Nanobody designs against a DUF3906 family protein

A phenylalanine on a helix, flanked by acidic residues and lying beside a beta strand, marked the site on this target, a DUF3906 family protein from Bacillales. The binder was a 118-residue nanobody. Every structure and outcome here was computed by a model, not measured in an assay.

Target sequence: MYLYRLEVECDKGKLVVITAAEDEEKAFSAVDEHVERHFLTMPDIREVTLLEKKRISPGTAYVIET

Starting nanobody: QVQLVESGGGLVQAGGSLRLSCVVSGSISGYNIIGWYRQAPGKQRELVAAIRTSGTKLYVDSVKGRFTISKDNAKKTVYLQMNSLKPEDTADYFCNLYNEYDDENSVWGQGTQVTVSS

Numbering ran sequentially along each chain, with no antibody scheme. At the start, binder I33, A50, R52, T56 and L58 surrounded that phenylalanine, target F28. Binder K57, Y59 and D61 made backbone hydrogen bonds along the target segment from R46 to L50. Binder R52 formed a salt bridge with target D32, while CDR3 reached target E25, K26 and S29. All mutations were in the binder, and each design was made from the current lead, initially the starting nanobody.

Design 1. For the binder carrying L58P+D103L, predicted association with the target was strongly disfavored relative to the current lead. The model could not place it reliably. Binder L58 in CDR2 had rested against target F28 and V48, and D103 in CDR3 had paired with target K26. Proline could have distorted the paired strand and leucine could not keep the salt bridge, so either may have contributed.

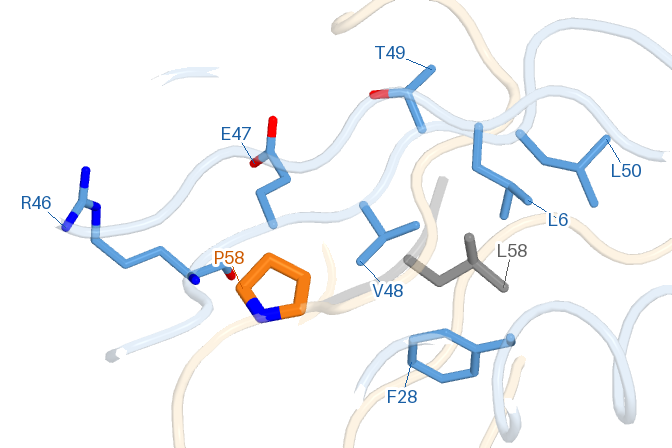
L58P overlaid on the earlier design's pose near target F28, V48 and L50, with the old side chain gray, the new one orange and target residues blue. These views use one predicted model apiece and draw its polar contacts as dashes; the text goes by what most predictions agree on, which may be fewer bonds.

Design 2. T56I+L58Y vs. the current lead, in predicted binding: roughly a tie. In CDR2, isoleucine still touched target I45 but lost threonine's hydrogen bond to that backbone and its contact with target F28. Tyrosine kept leucine's packing and added a hydrogen bond to target D32, while binder I33 and R52 lost touch with F28. Gains and losses may have cancelled, and neither mutation was kept.

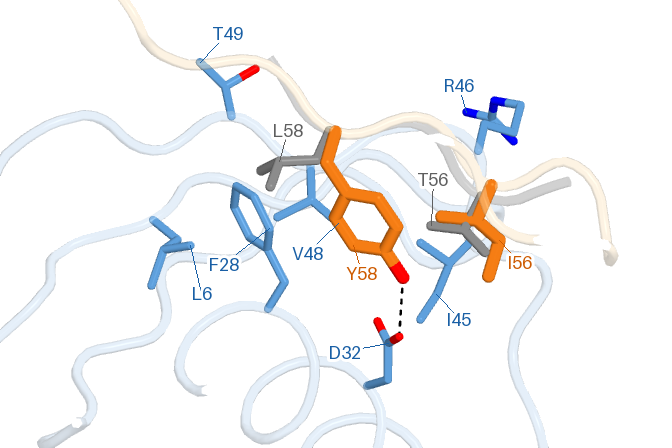
T56I and L58Y beside target F28, D32, I45 and V48.

Design 3. Predicted binding with Y98W improved, and this became the current lead. The contacts did not explain the gain. Tyrosine in CDR3 had packed against target E25, whereas tryptophan only grazed it. Around target F28, binder L47 came into contact as I33, R52 and T56 lost their packing.

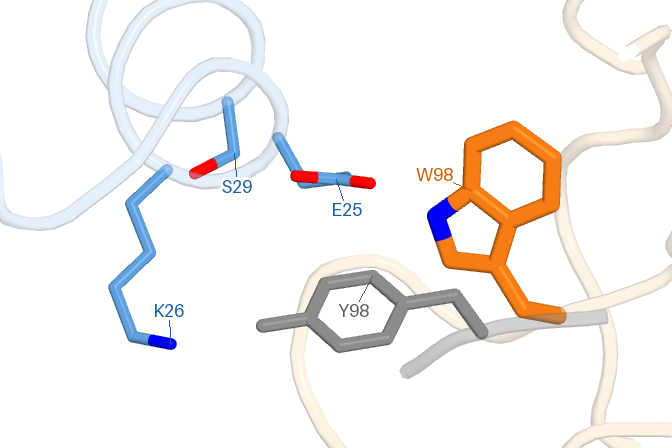
Y98W near target E25, K26 and S29.

Design 4. For the binder carrying R52Q+L58N+Y101G, modelled association was heavily disfavored relative to the current lead. No dependable pose emerged. Glutamine removed the charge that had paired with target D32, and asparagine put a small polar group where leucine had covered target F28 and V48. Binder Y101 had only brushed target S29 and D32, making the CDR2 mutations the likelier causes, though none was tested alone.

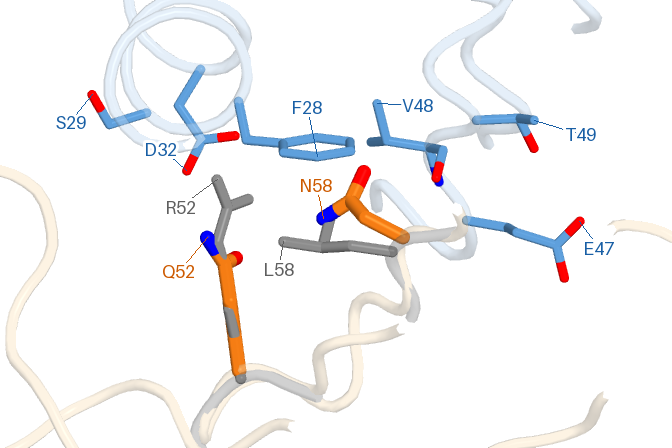
R52Q and L58N overlaid on the earlier design's pose near target F28, D32 and V48.

Design 5. R52K+D103T vs. the current lead, in predicted binding: advantage to the variant, and both mutations were carried forward. Lysine kept the salt bridge to target D32 but gave up arginine's hydrogen bond to the target F28 backbone. Threonine traded aspartate's salt bridge with target K26 for a hydrogen bond and packed on target E25, as binder W98 now did too. Shedding a negative charge near E25 plausibly helped, although binder E100 now lay close to the like-charged D32.

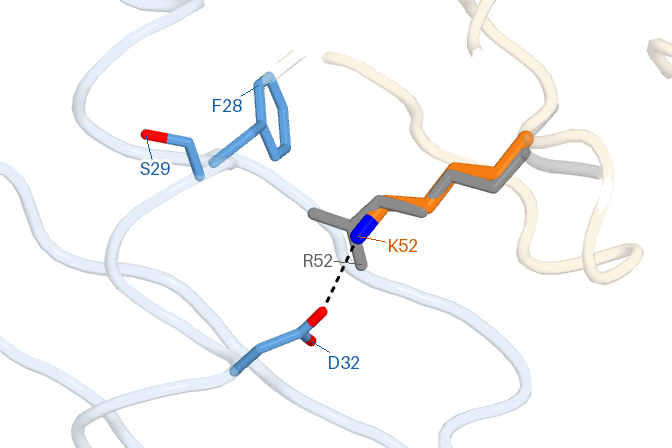
R52K beside target F28, S29 and D32.

Design 6. Computed binding with L58K+Y59L worsened sharply. Lysine gained a salt bridge to target D32 and a hydrogen bond to the target F28 backbone, and still packed on F28, but left target V48. Leucine at 59 preserved tyrosine's backbone pairing and its contact with target E47. Binder T103 lost target E25 and K26. The new polar bonds may have been poor compensation for placing a charge on a hydrophobic patch.

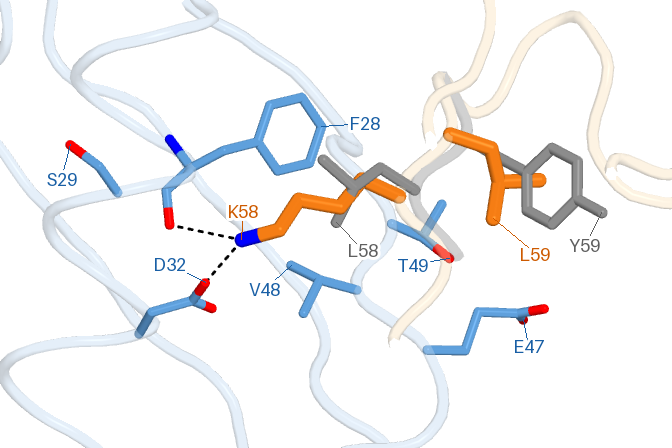
L58K and Y59L beside target F28, D32, E47 and V48.

Design 7. For the binder carrying Y59K+W98I+E100D, predicted association fell far below that of the current lead. Its placement was too uncertain to read new contacts. The mutations removed the rings that had lain against target E47 and E25, and shortened the acidic residue near target D32 without removing its charge. Lost aromatic packing was one possible cause.

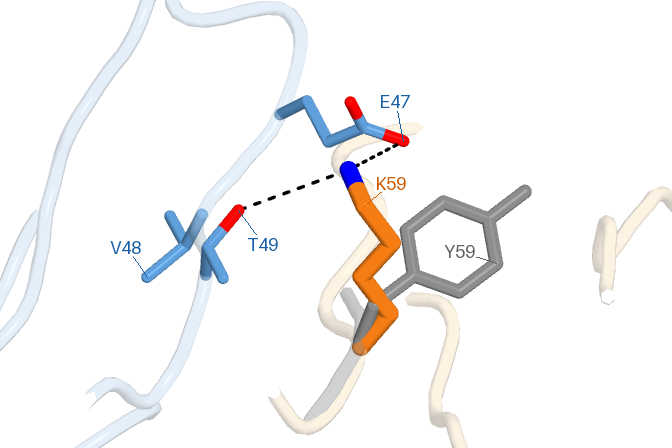
Y59K near target E47, V48 and T49.

Design 8. K52R+T56W vs. the current lead, in predicted binding: a large advantage to the lead. Arginine kept the salt bridge to target D32. Tryptophan packed on target I45 and V48 and donated a hydrogen bond to D32, but threonine's bond to the I45 backbone disappeared. Since arginine had served in earlier leads, suspicion fell more on the bulky ring and that missing bond.

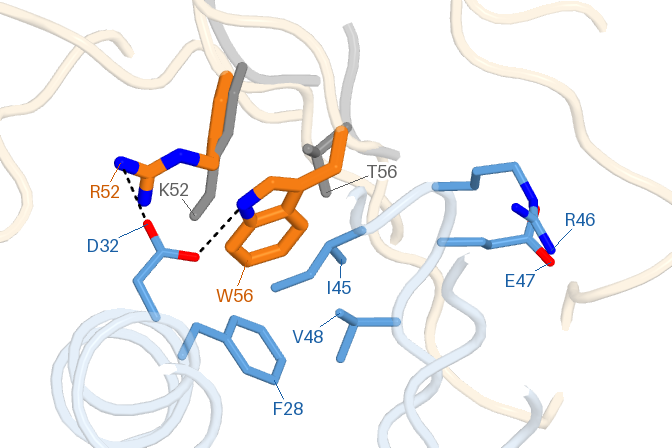
K52R and T56W beside target D32, I45 and V48.

Design 9. Predicted binding with Y59F+Y101F held about level, and the current lead stayed. Phenylalanine at 59 reproduced tyrosine's packing on target E47 and its backbone bonds to target V48 and L50. Binder position 101 remained marginal, skimming target S29 instead of D32. Neither tyrosine hydroxyl appeared to matter much.

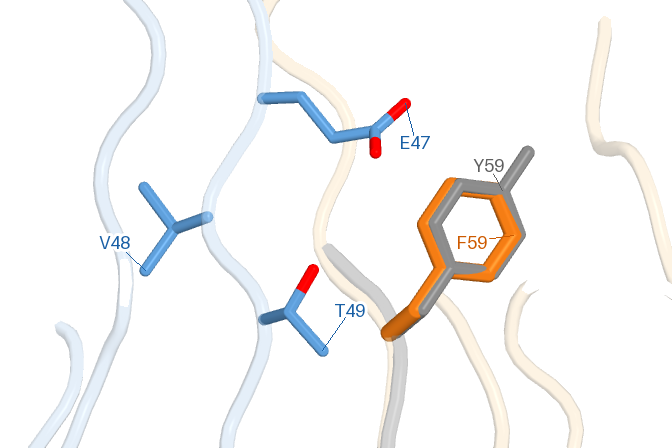
Y59F beside target E47, V48 and T49.

Design 10. For the binder carrying T56F+T103S, modelled association was disfavored relative to the current lead. Phenylalanine spread across target F28, D32, I45, R46 and V48 but could not make threonine's hydrogen bond to the I45 backbone. Serine kept the bond to target K26 and lost the packing on target E25, consistent with its missing methyl group. Broader contact at 56 apparently did not offset these losses.

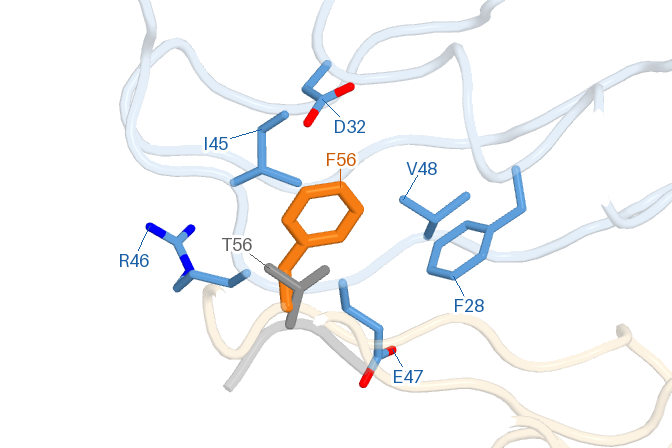
T56F among target F28, D32, I45, R46 and V48.

Design 11. K52L+T56L+K57R vs. the current lead, in predicted binding: advantage to the lead. Both leucines packed on target F28, but the salt bridge to target D32 and the hydrogen bond to the target I45 backbone were gone. Arginine at 57 kept the backbone pairing with target R46 and V48. The lost polar anchors seemed the likeliest cost, despite new bonds from binder Y101 to D32 and from binder E104 to target K26.

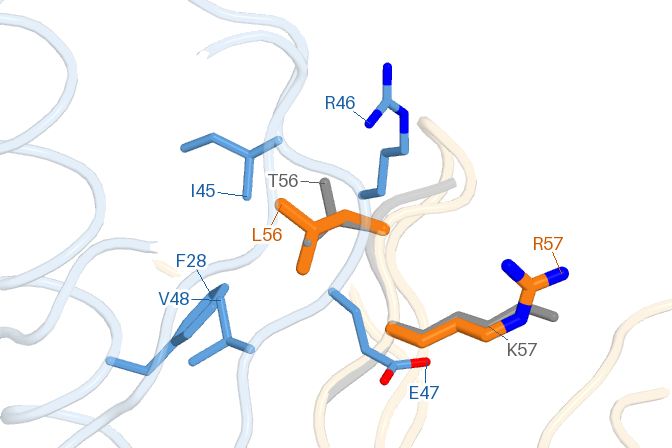
T56L and K57R beside target F28, I45, R46 and V48.

Design 12. Computed binding with K57R+Y59F+S106G improved, and all three entered the current lead. Arginine retained the strand pairing and this time also formed a salt bridge with target E47, against which F59 packed as tyrosine had. Binder position 106 in CDR3 had no stable target contact before or after. The new bridge was the most visible explanation, although no design isolated it.

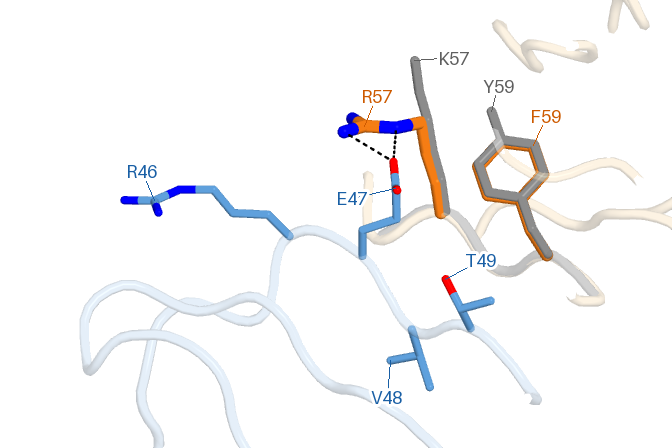
K57R and Y59F along target R46, E47, V48 and T49.

Design 13. For the binder carrying L58Y+F59S+Y101W, predicted association was less favorable than for the current lead. Tyrosine extended the packing at 58 from target F28 and V48 to L50. Serine kept the backbone bonds at 59 but lost the ring's contact with target E47, and binder K64 lost its salt bridge to that same glutamate. W101 made no lasting contact. With L58Y tolerated in design 2, weaker engagement of E47 seemed the more probable cause.

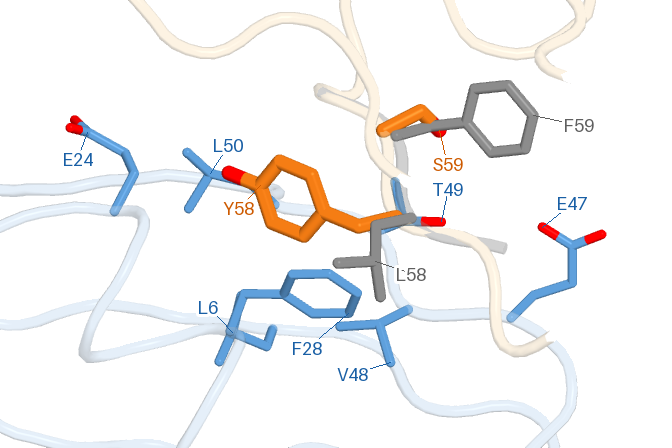
L58Y and F59S beside target F28, E47, V48 and L50.

Design 14. G55P+L58N+E100I vs. the current lead, in predicted binding: a wide advantage to the lead. The model settled on no reliable arrangement. Binder G55 had only grazed target R46, but proline could have strained the CDR2 turn. Asparagine again replaced the hydrophobic cover on target F28 and V48. Isoleucine removed a charge near target D32, yet also replaced a residue that had contacted target S29. These effects could not be separated.

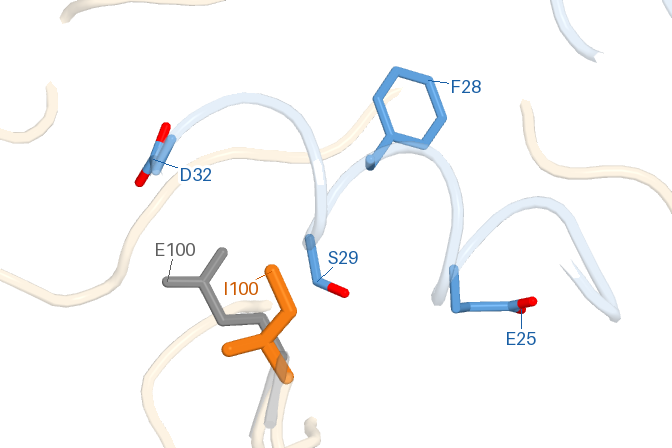
E100I overlaid on the earlier design's pose near target F28, S29 and D32.

Design 15. Predicted binding with L58F+W98Y improved, making this the current lead. Phenylalanine covered target L50 as well as F28 and V48, and binder I33 and K52 packed on F28 while binder L47 shifted from F28 to target E25. The restored tyrosine at 98 packed on E25, which tryptophan had been only brushing. Fuller coverage of the hydrophobic patch was a plausible reason, especially as tryptophan had beaten tyrosine in design 3, though in a different background.

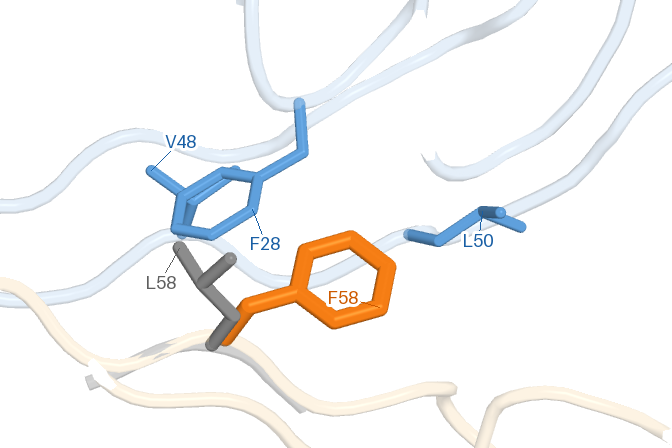
L58F against target F28, V48 and L50.

Design 16. For the binder carrying I33Y+Y98L, modelled association was strongly disfavored relative to the current lead. Tyrosine in CDR1 lost isoleucine's packing on target F28 and made only glancing contact with target E25 and S29. Leucine at 98 scarcely reached E25, and binder E100 lost its backbone hydrogen bond to S29. The pair appeared to fit the helix less well, with the blame unresolved between them.

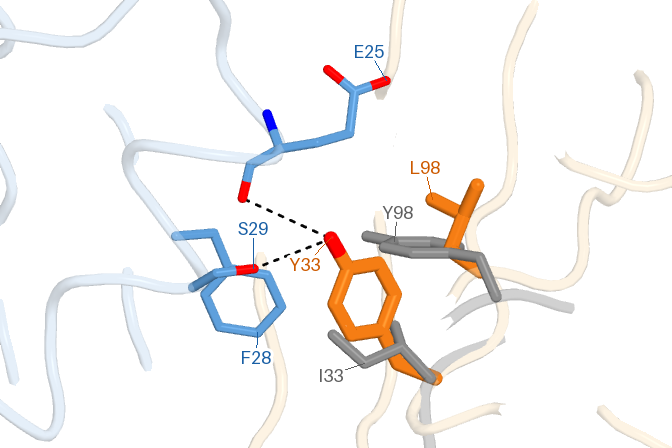
I33Y and Y98L near target E25, F28 and S29.

Design 17. R57L+F58L+F59Y vs. the current lead, in predicted binding: a large advantage to the lead. The backbone pairing survived, but leucine at 57 lost the packing and salt bridge with target E47, and leucine at 58 no longer reached target L50. Tyrosine at 59 made the same contacts as phenylalanine, an exchange that had seemed neutral in design 9, which pointed toward the two leucines.

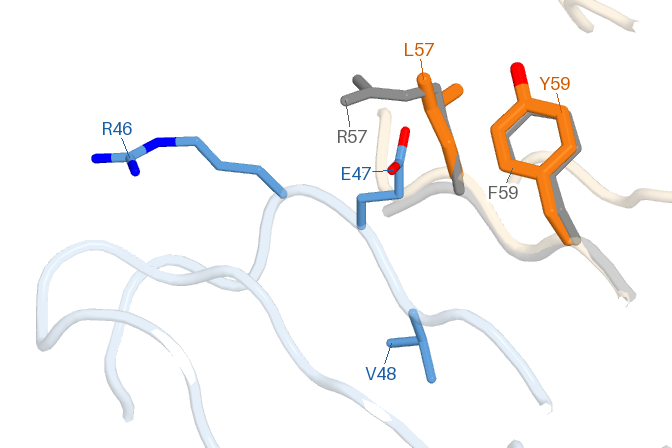
R57L and F59Y along target R46, E47 and V48.

The best design overall was design 15, which differed from the start by R52K+K57R+L58F+Y59F+D103T+S106G. It had a confidently modelled interface and was predicted to bind far better than the starting nanobody.

Final nanobody: QVQLVESGGGLVQAGGSLRLSCVVSGSISGYNIIGWYRQAPGKQRELVAAIKTSGTRFFVDSVKGRFTISKDNAKKTVYLQMNSLKPEDTADYFCNLYNEYDTENGVWGQGTQVTVSS

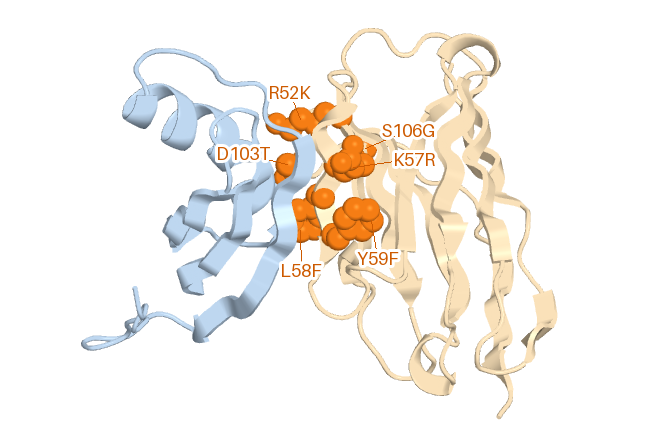
The whole final complex, with the target pale blue, the binder pale orange and side chains that differ from the start as orange spheres.

For this target, the predictions favored a CDR2 strand paired with the backbone from target R46 to L50, with side chains suited to each neighboring surface. Binder position 58 did best with a hydrophobic residue, phenylalanine in the final design, over target F28, V48 and L50, while binder I33 and A50 also packed on F28. Positive charges at binder 52 and 57 complemented target D32 and E47, and either phenylalanine or tyrosine suited 59. Threonine at 56 supplied a hydrogen bond to the target I45 backbone. In CDR3, the predictions favored an aromatic residue at 98 and threonine at 103, facing target E25 and K26.

The predictions argued against proline, asparagine or lysine at binder 58, large rings at 56 or 33, loss of the charge at 52 or 57, and nonaromatic residues at 59 or 98. These warnings came from combined mutations, so each remained an inference. Extra contacts alone did not ensure better predicted binding, particularly when an existing hydrogen bond or salt bridge was given up for them.